# Editing a minibinder against a cyanobacterial sensor kinase

The surface this binder covered was mostly loop and strand, with exposed aromatic rings, scattered charges and a loop rich in alanine and proline. It belongs to a two-component sensor histidine kinase from Cyanophyceae, and the sequence may represent just one domain. The 64-residue minibinder laid its first helix across this surface, with further contacts from its second.

Target sequence: MSRFLYETSISYKGYLIIPFLLARMGGQMIYSYALLAEEGYKNDLHKAINPSEICSNNLKEMIKIAQQHINEQEKSSDLEKNDYFEERYTYQNNLIIIHQEYQKCFYDHYPPNELRNIAAPTLFLDANDCMNWIQQKLSRHQVKWA

Starting binder: QKTEEEITDEANEEAYKLIREFLKKEYEGDTDSPEMKYLRRSIRLYREFFEGEISYEELMEKLQ

The predicted pose of the binder on its target:
């Protein structure tokens, strides 16, 4: 299974558009995409794989196709909410999404090859503490002997 | 037992519901109520599950 291209992801109208390489055909890359929705499983498009059913050999065009599909939905997001996907980072091809609520921080963590949120429910005072914690876990398997 | 993906998805959704409830109550000044003690313990148990320290069966048993 090809990895998700988290570094190229785009936040759009309460969704995160995540391209991925579907296939390589004669030196040509064929892209697809996946979606995360801020509402999670309450939104039928959460973790959907290419609901447009259209692929592209151009990454920017793939993103436009995804955006067009999103535009066809009833998208109204709460205008007062922070962008759920705005504060996000990639590290060793993992996707980390930071959530700051009630003056605390927690996170989502998606591994390189699957859209399964594996974040442990840990609270931090700020995003720096959160990212340092995550980077340490990913840099060392904590169970290894020194 | 269900597939690992199904278990992880269900556990994640429940853990995040508990985190948000905990944060809201903490922000409102509730730090020591029985409800807050339950939330704090439950969040710790979910953390242990996601960290691989206890199994899903152990998690469900300890949450009762």
């Amino acid at each position: 299974m090809s990895r998700f291209l988290y570094e190229t992801s785009i936040s759009y109208k309460g969704y995160l558009i995540i391209p991925f390489l579907l296939a390589r055909m004669g030196g040509q890359m064929i892209y697809s995409y996946a979606l995360l929705a801020e509402e999670g499983y309450k939104n039928d498009l959460h973790k959907a794989i290419n609901p447009s059913e259209i692929c592209s050999n151009n990454l920017k065009e793939m993103i436009k196709i995804a955006q067009q599909h999103i535009n066809e939905q009833e998208k109204s997001s709460d205008l007062e909410k922070n962008d759920y996907f705005e504060e996000r980072y990639t590290y060793q091809n993992n996707l980390i999404i930071i959530h700051q609520e009630y003056q605390k921080c927690f996170y989502d963590h998606y591994p390189p090859n699957e859209l399964r949120n594996i974040a442990a429910p840990t609270l931090f005072l700020d995003a720096n503490d959160c990212m340092n914690w995550i980077q340490q876990k990913l840099s060392r398997h904590q169970v290894k002997w020194a | 037992q269900k597939t690992e993906e199904e278990i992880t998805d269900e556990a994640n959704e429940e853990a995040y519901k508990l985190i948000r409830e905990f944060l809201k109550k903490e922000y409102e000044g509730d730090t020591d109520s029985p409800e807050m003690k339950y939330l704090r313990r439950s969040i710790r148990l979910y953390r242990e599950f996601f960290e691989g320290e206890i199994s899903y069966e152990e998690l469900m048993e300890k949450l009762q």

Every structure and outcome here is a computational prediction, and none comes from an assay. At each step, a script made one edit to the best design so far, called the reference, and the two were compared.

## Step 1: E26→Y

The binder's E26, on helix 1, formed a salt bridge with the target's K104. With tyrosine there, computed binding went down sharply, and the edit was dropped.

The variant could not be placed reliably on the target, so its contacts are unknown. Trading the lysine's negative partner for a bulky, neutral ring was a plausible cause.

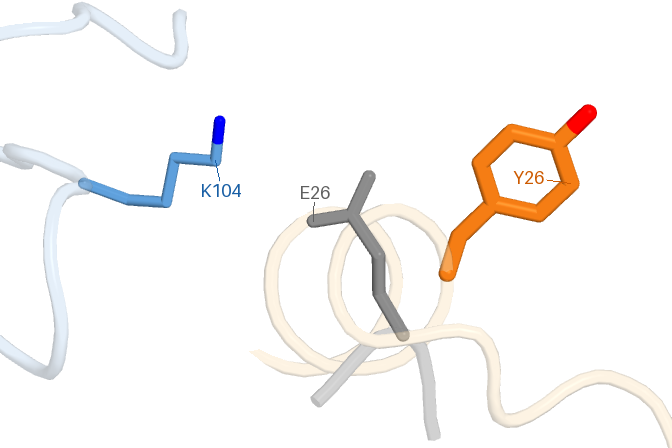
E26→Y near the target's K104, with the old side chain in gray, the new one in orange and the target in blue. These views use one predicted model apiece and draw its polar contacts as dashes; a bond that most other predictions lack is treated as absent in the text.

## Step 2: N12→Q

Earlier in helix 1, N12 lay against the target's N117 and hydrogen-bonded to it. The edit brought a predicted gain and became the reference.

Q12 still leaned on N117, but its hydrogen bond went to the backbone of the target's A119. Glutamine carries the same amide on a longer stalk, which probably put that backbone within reach.

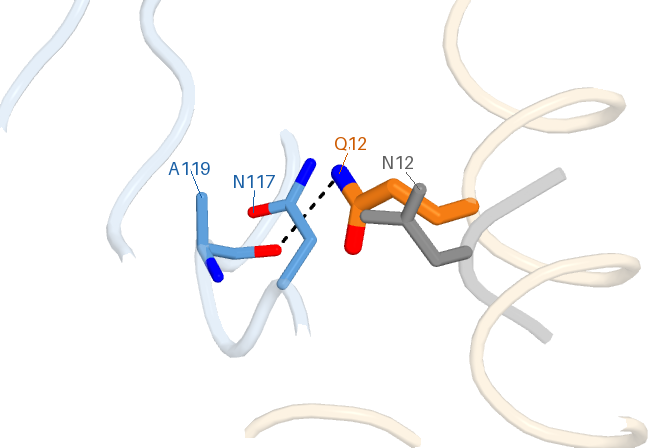
N12→Q beside the target's N117 and A119.

## Step 3: E13→Y

The neighboring E13 rested on the target's Y41 and hydrogen-bonded to its backbone. The tyrosine variant was expected to be a stronger binder and was carried forward.

Y13 gave up the hydrogen bond but packed against both Y41 and K42 of the target, while the binder's E10 also came to touch Y41. A broad ring likely suited this loop because it could cover both an aromatic side chain and a lysine's hydrocarbon stem.

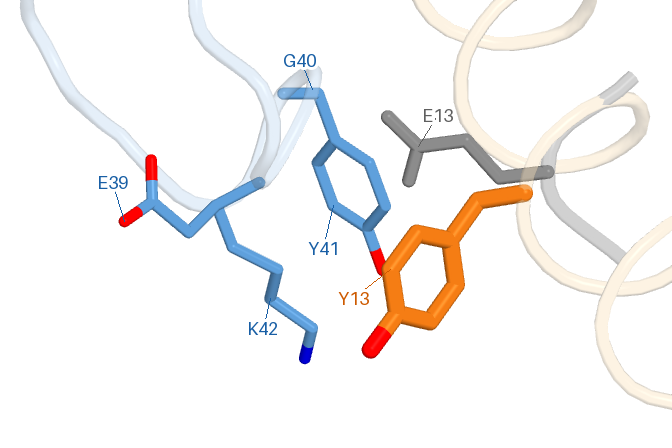
E13→Y with the target loop from E39 to K42.

## Step 4: F50→M

On helix 2, F50 sat against the target's A120 and P121. Computed binding went up with methionine, making this the new reference.

M50 touched the same residues, and the binder's Q12 added a hydrogen bond to the target's N117. The contacts at position 50 did not explain the gain, though a flexible nonpolar chain may have fitted the loop more comfortably than a rigid ring.

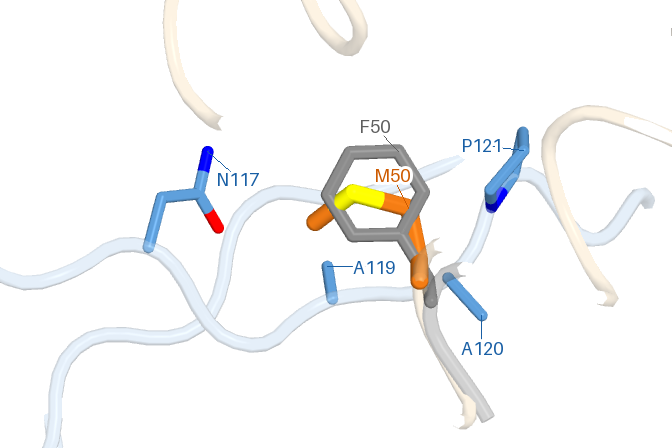
F50→M near the target's N117, A119, A120 and P121.

## Step 5: M50→N

The new methionine, packed against the target's A120 and P121, was next replaced by asparagine. The result was a predicted loss, so M50 stayed.

N50 kept P121 and hydrogen-bonded to the backbone of the target's A119, but no longer reached A120. The binder's A15 also lost touch with P121, and its E51 with A120. The added hydrogen bond apparently could not replace the nonpolar cover that methionine or phenylalanine gave.

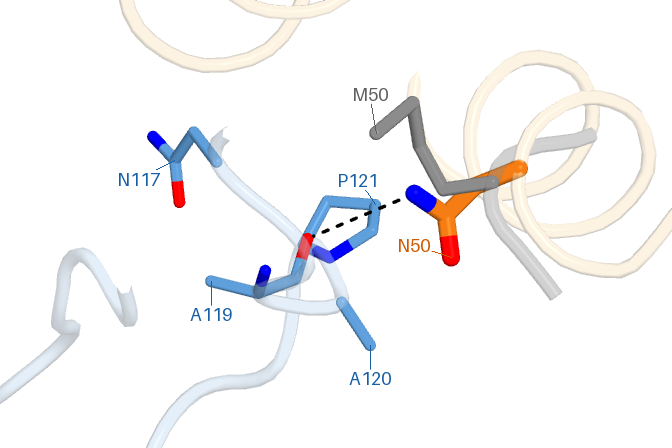
M50→N near the target's N117, A119, A120 and P121.

## Step 6: Y16→K

Y16, in the middle of helix 1, packed against the target's F106, Y107 and P121 and hydrogen-bonded to the Y107 backbone. With lysine, the design was expected to be a stronger binder, and it took over as the reference.

K16 kept F106 and reached new target partners, forming a salt bridge with D108 and a hydrogen bond with Y84. Lysine probably worked because its stem could lie on the ring while its charged tip met the acid.

Elsewhere, the binder's Q12 shifted its N117 hydrogen bond to that residue's backbone, Y27 picked up the target's Q103, and M50 left A120.

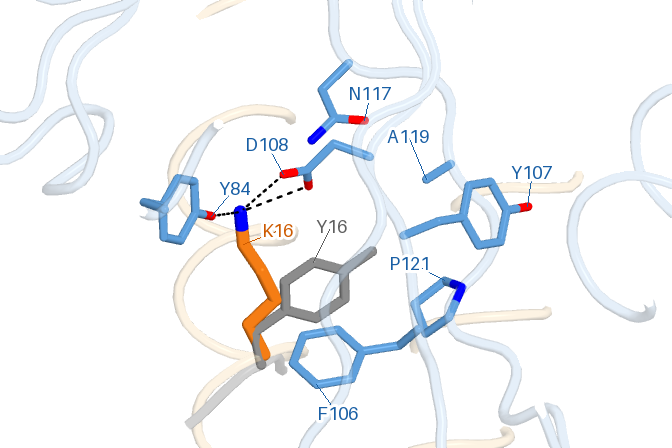
Y16→K among target residues including Y84, F106, Y107 and D108.

## Step 7: E10→I

E10, on binder helix 1, leaned against the target's Y41. Isoleucine left computed binding about level, and the reference stood.

I10 made the same contact, suggesting that neither the charge nor extra hydrophobicity mattered much here.

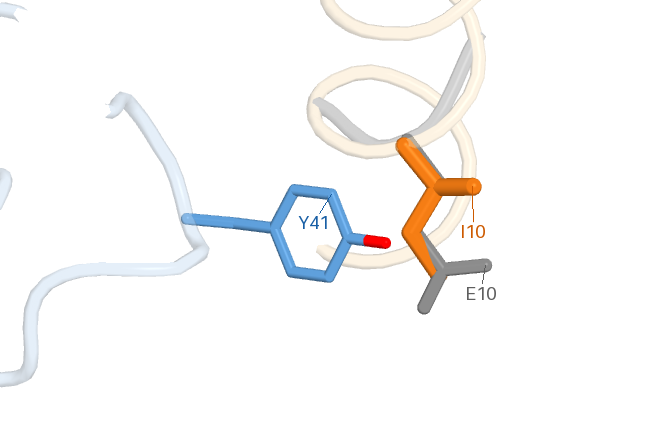
E10→I beside the target's Y41.

## Step 8: E51→Q

E51, on binder helix 2, touched the target's A120. Removing its charge produced no clear predicted gain or loss, so the glutamate remained.

Q51 touched A120 too. The starting design's salt bridge from E51 to the target's K137 was already absent in the reference, which may explain why the charge was dispensable.

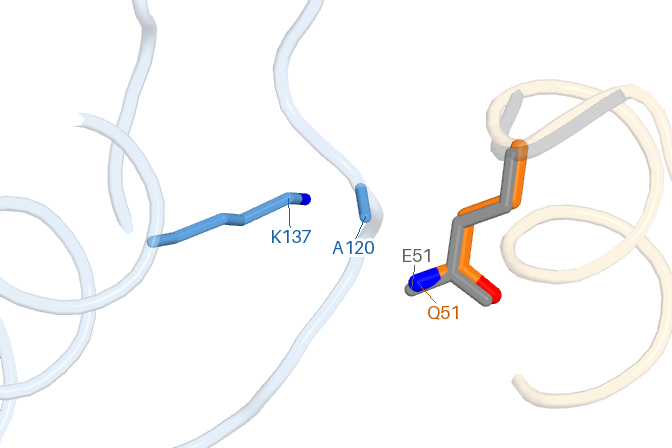
E51→Q near the target's A120 and K137.

## Step 9: K24→M

Late in helix 1, K24 lay against the target's Y102. The methionine variant was expected to bind about as well and was not adopted.

M24 rested on the same ring, presumably supplying what the lysine's stem already had.

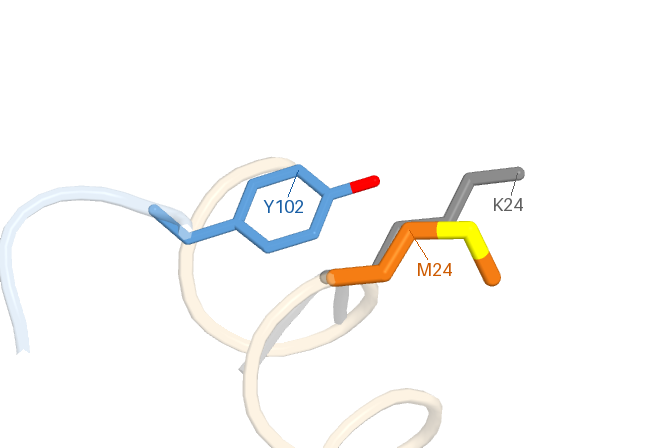
K24→M against the target's Y102.

## Step 10: K24→Q

The same lysine, lying on the target's Y102, was then swapped for glutamine. Computed binding held steady, and K24 was retained.

Q24 preserved the contact, so polarity seemed acceptable here. The binder's I19 gained the target's L123, while Y27 lost the target's Q103.

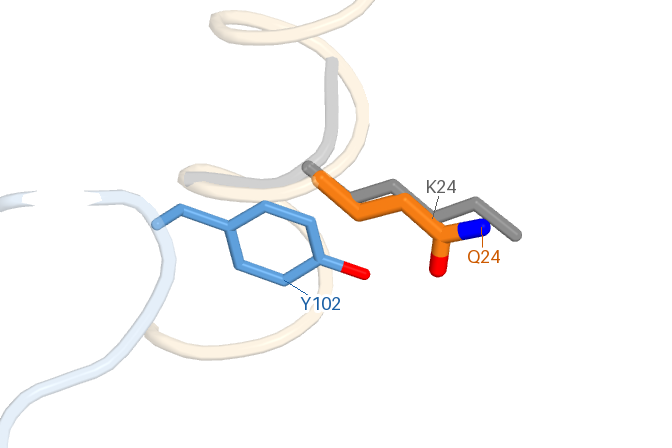
K24→Q against the target's Y102.

## Step 11: T8→V

T8, early in helix 1, only grazed the target's R116 and N117 in the reference. Valine made little predicted difference and was set aside.

V8 was just as distant. Exchanging a hydroxyl for a methyl added no reach, which likely left it little to affect.

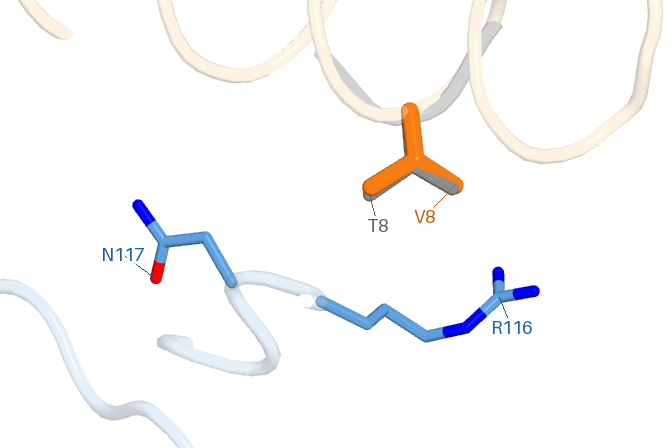
T8→V near the target's R116 and N117.

## Step 12: E28→Q

E28, toward the end of binder helix 1, had no lasting contact with the target. Computed binding was essentially unchanged by glutamine, as was the reference.

Q28 found no partner either, consistent with a position outside the interface.

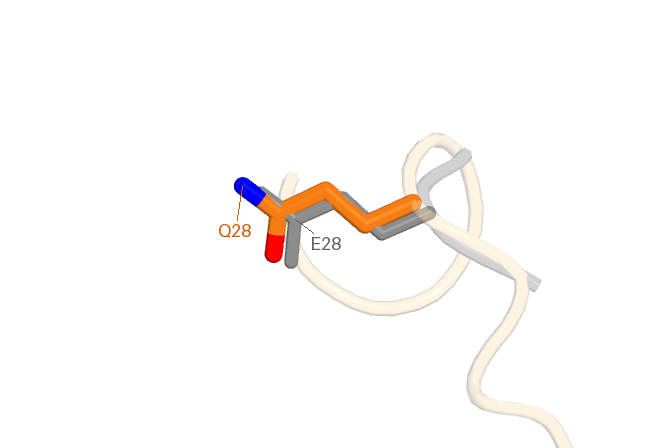
E28→Q, with no target residue close enough to draw.

## Step 13: I43→M

On helix 2, I43 just brushed the target's P121. The methionine variant came out roughly even in predicted binding and was not kept.

M43 reached the target's L123, but P121 lost its packing with the binder's A15 and M50 and its backbone hydrogen bond with the binder's R47. The new contact may have offset those losses.

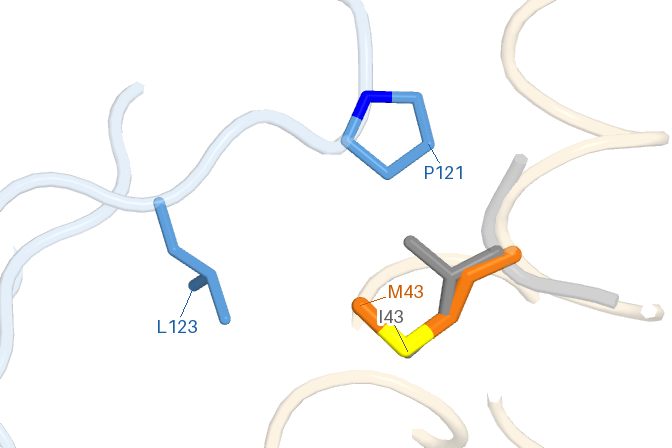
I43→M near the target's P121 and L123.

## Step 14: E26→D

The binder's E26, still paired with the target's K104, was shortened to aspartate. Computed binding stayed about the same, and E26 remained.

D26 kept the salt bridge. Set beside the tyrosine in step 1, this suggested that the site needed an acid and tolerated either length.

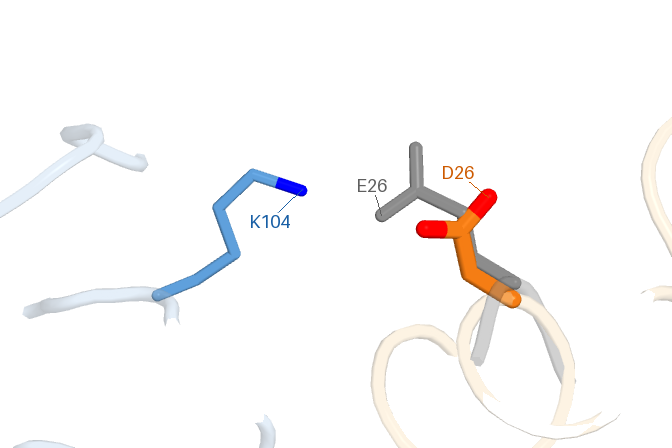
E26→D beside the target's K104.

## Step 15: Y27→S

The binder's Y27, on helix 1, covered the target's Y102 and Q103. Serine was expected to bind similarly and was not carried forward.

S27 still touched Y102 but lost Q103, while the binder's I19 gained the target's L123. The large ring was apparently not essential.

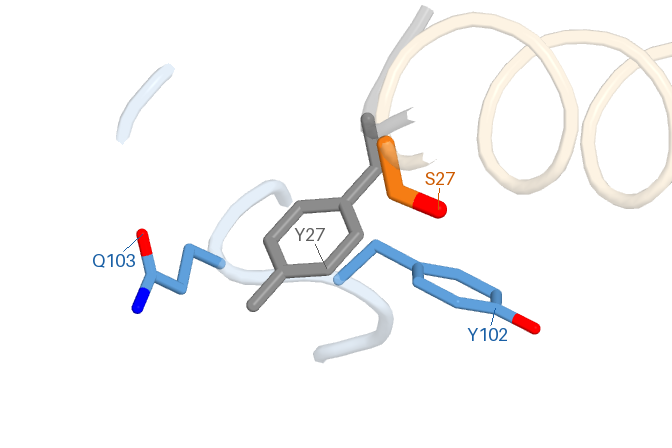
Y27→S near the target's Y102 and Q103.

## Step 16: K24→H

Histidine was tried in place of K24, against the target's Y102. No appreciable predicted change followed, so the reference held.

H24 packed on Y102, and as with glutamine, the binder's I19 gained the target's L123 while Y27 lost Q103. Position 24 seemed indifferent to quite varied chemistry.

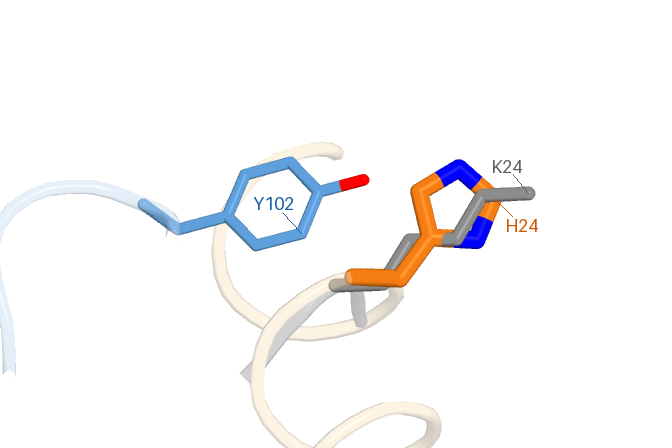
K24→H against the target's Y102.

## Step 17: L23→P

L23, on binder helix 1, nestled among the target's Y102, K104, F106 and L123. Proline caused a large predicted loss and was rejected.

P23 made no stable contact with the target, and the binder's R20 stopped packing on the target's E101. Proline both removes leucine's reach and tends to disrupt helices, and either effect could have been responsible.

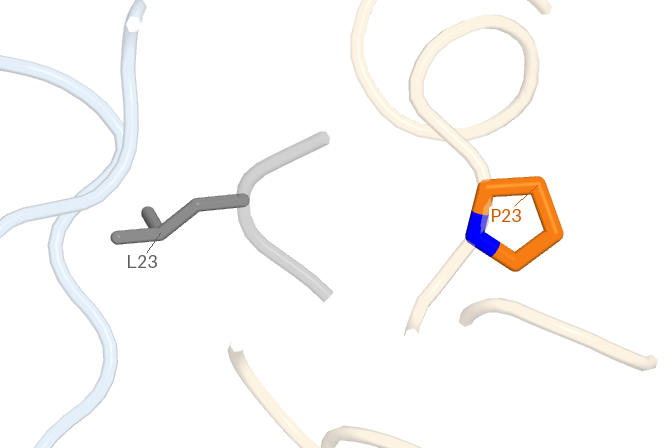
L23→P, with the old binder laid onto the new pose and no target residue close enough to draw.

## What this target wants

The best design came from step 6 and combined N12→Q, E13→Y, Y16→K and F50→M. It was expected to be a much stronger binder than the start, and its interface was modelled with confidence.

Final binder: QKTEEEITDEAQYEAKKLIREFLKKEYEGDTDSPEMKYLRRSIRLYREFMEGEISYEELMEKLQ

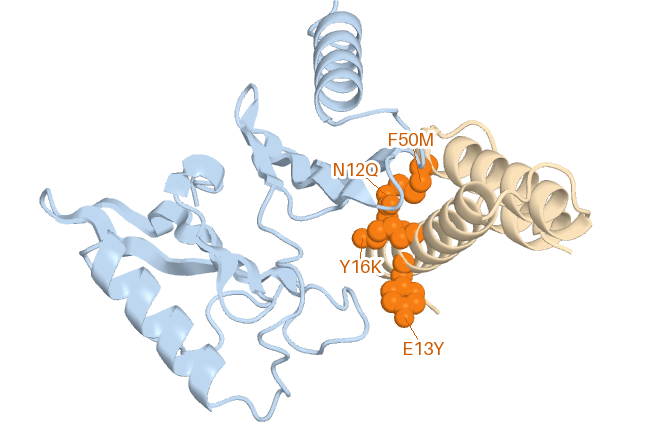
The final complex, with the target in pale blue, the binder in pale orange and the changed side chains as orange spheres.

The predictions favor a first helix that pairs nonpolar packing with well-placed charges. The binder's L23 sat in a largely hydrophobic patch, and I19, which was never edited, lay nearby on the target's F106 and P121. Around them, the models favor lysine at 16 for the target's D108 and Y84, and an acid at 26 for its K104.

For the target's loops, they favor glutamine at 12 to reach the backbone of N117 and A119, tyrosine at 13 over Y41 and K42, and flexible, nonpolar methionine at 50, which ended up against I118 and P121.

Binder positions 8, 10, 24, 27, 28, 43 and 51 accepted the replacements tried with little computed effect. The predictions argue against proline at 23, a bulky neutral ring in place of the acid at 26, and a short polar side chain at 50.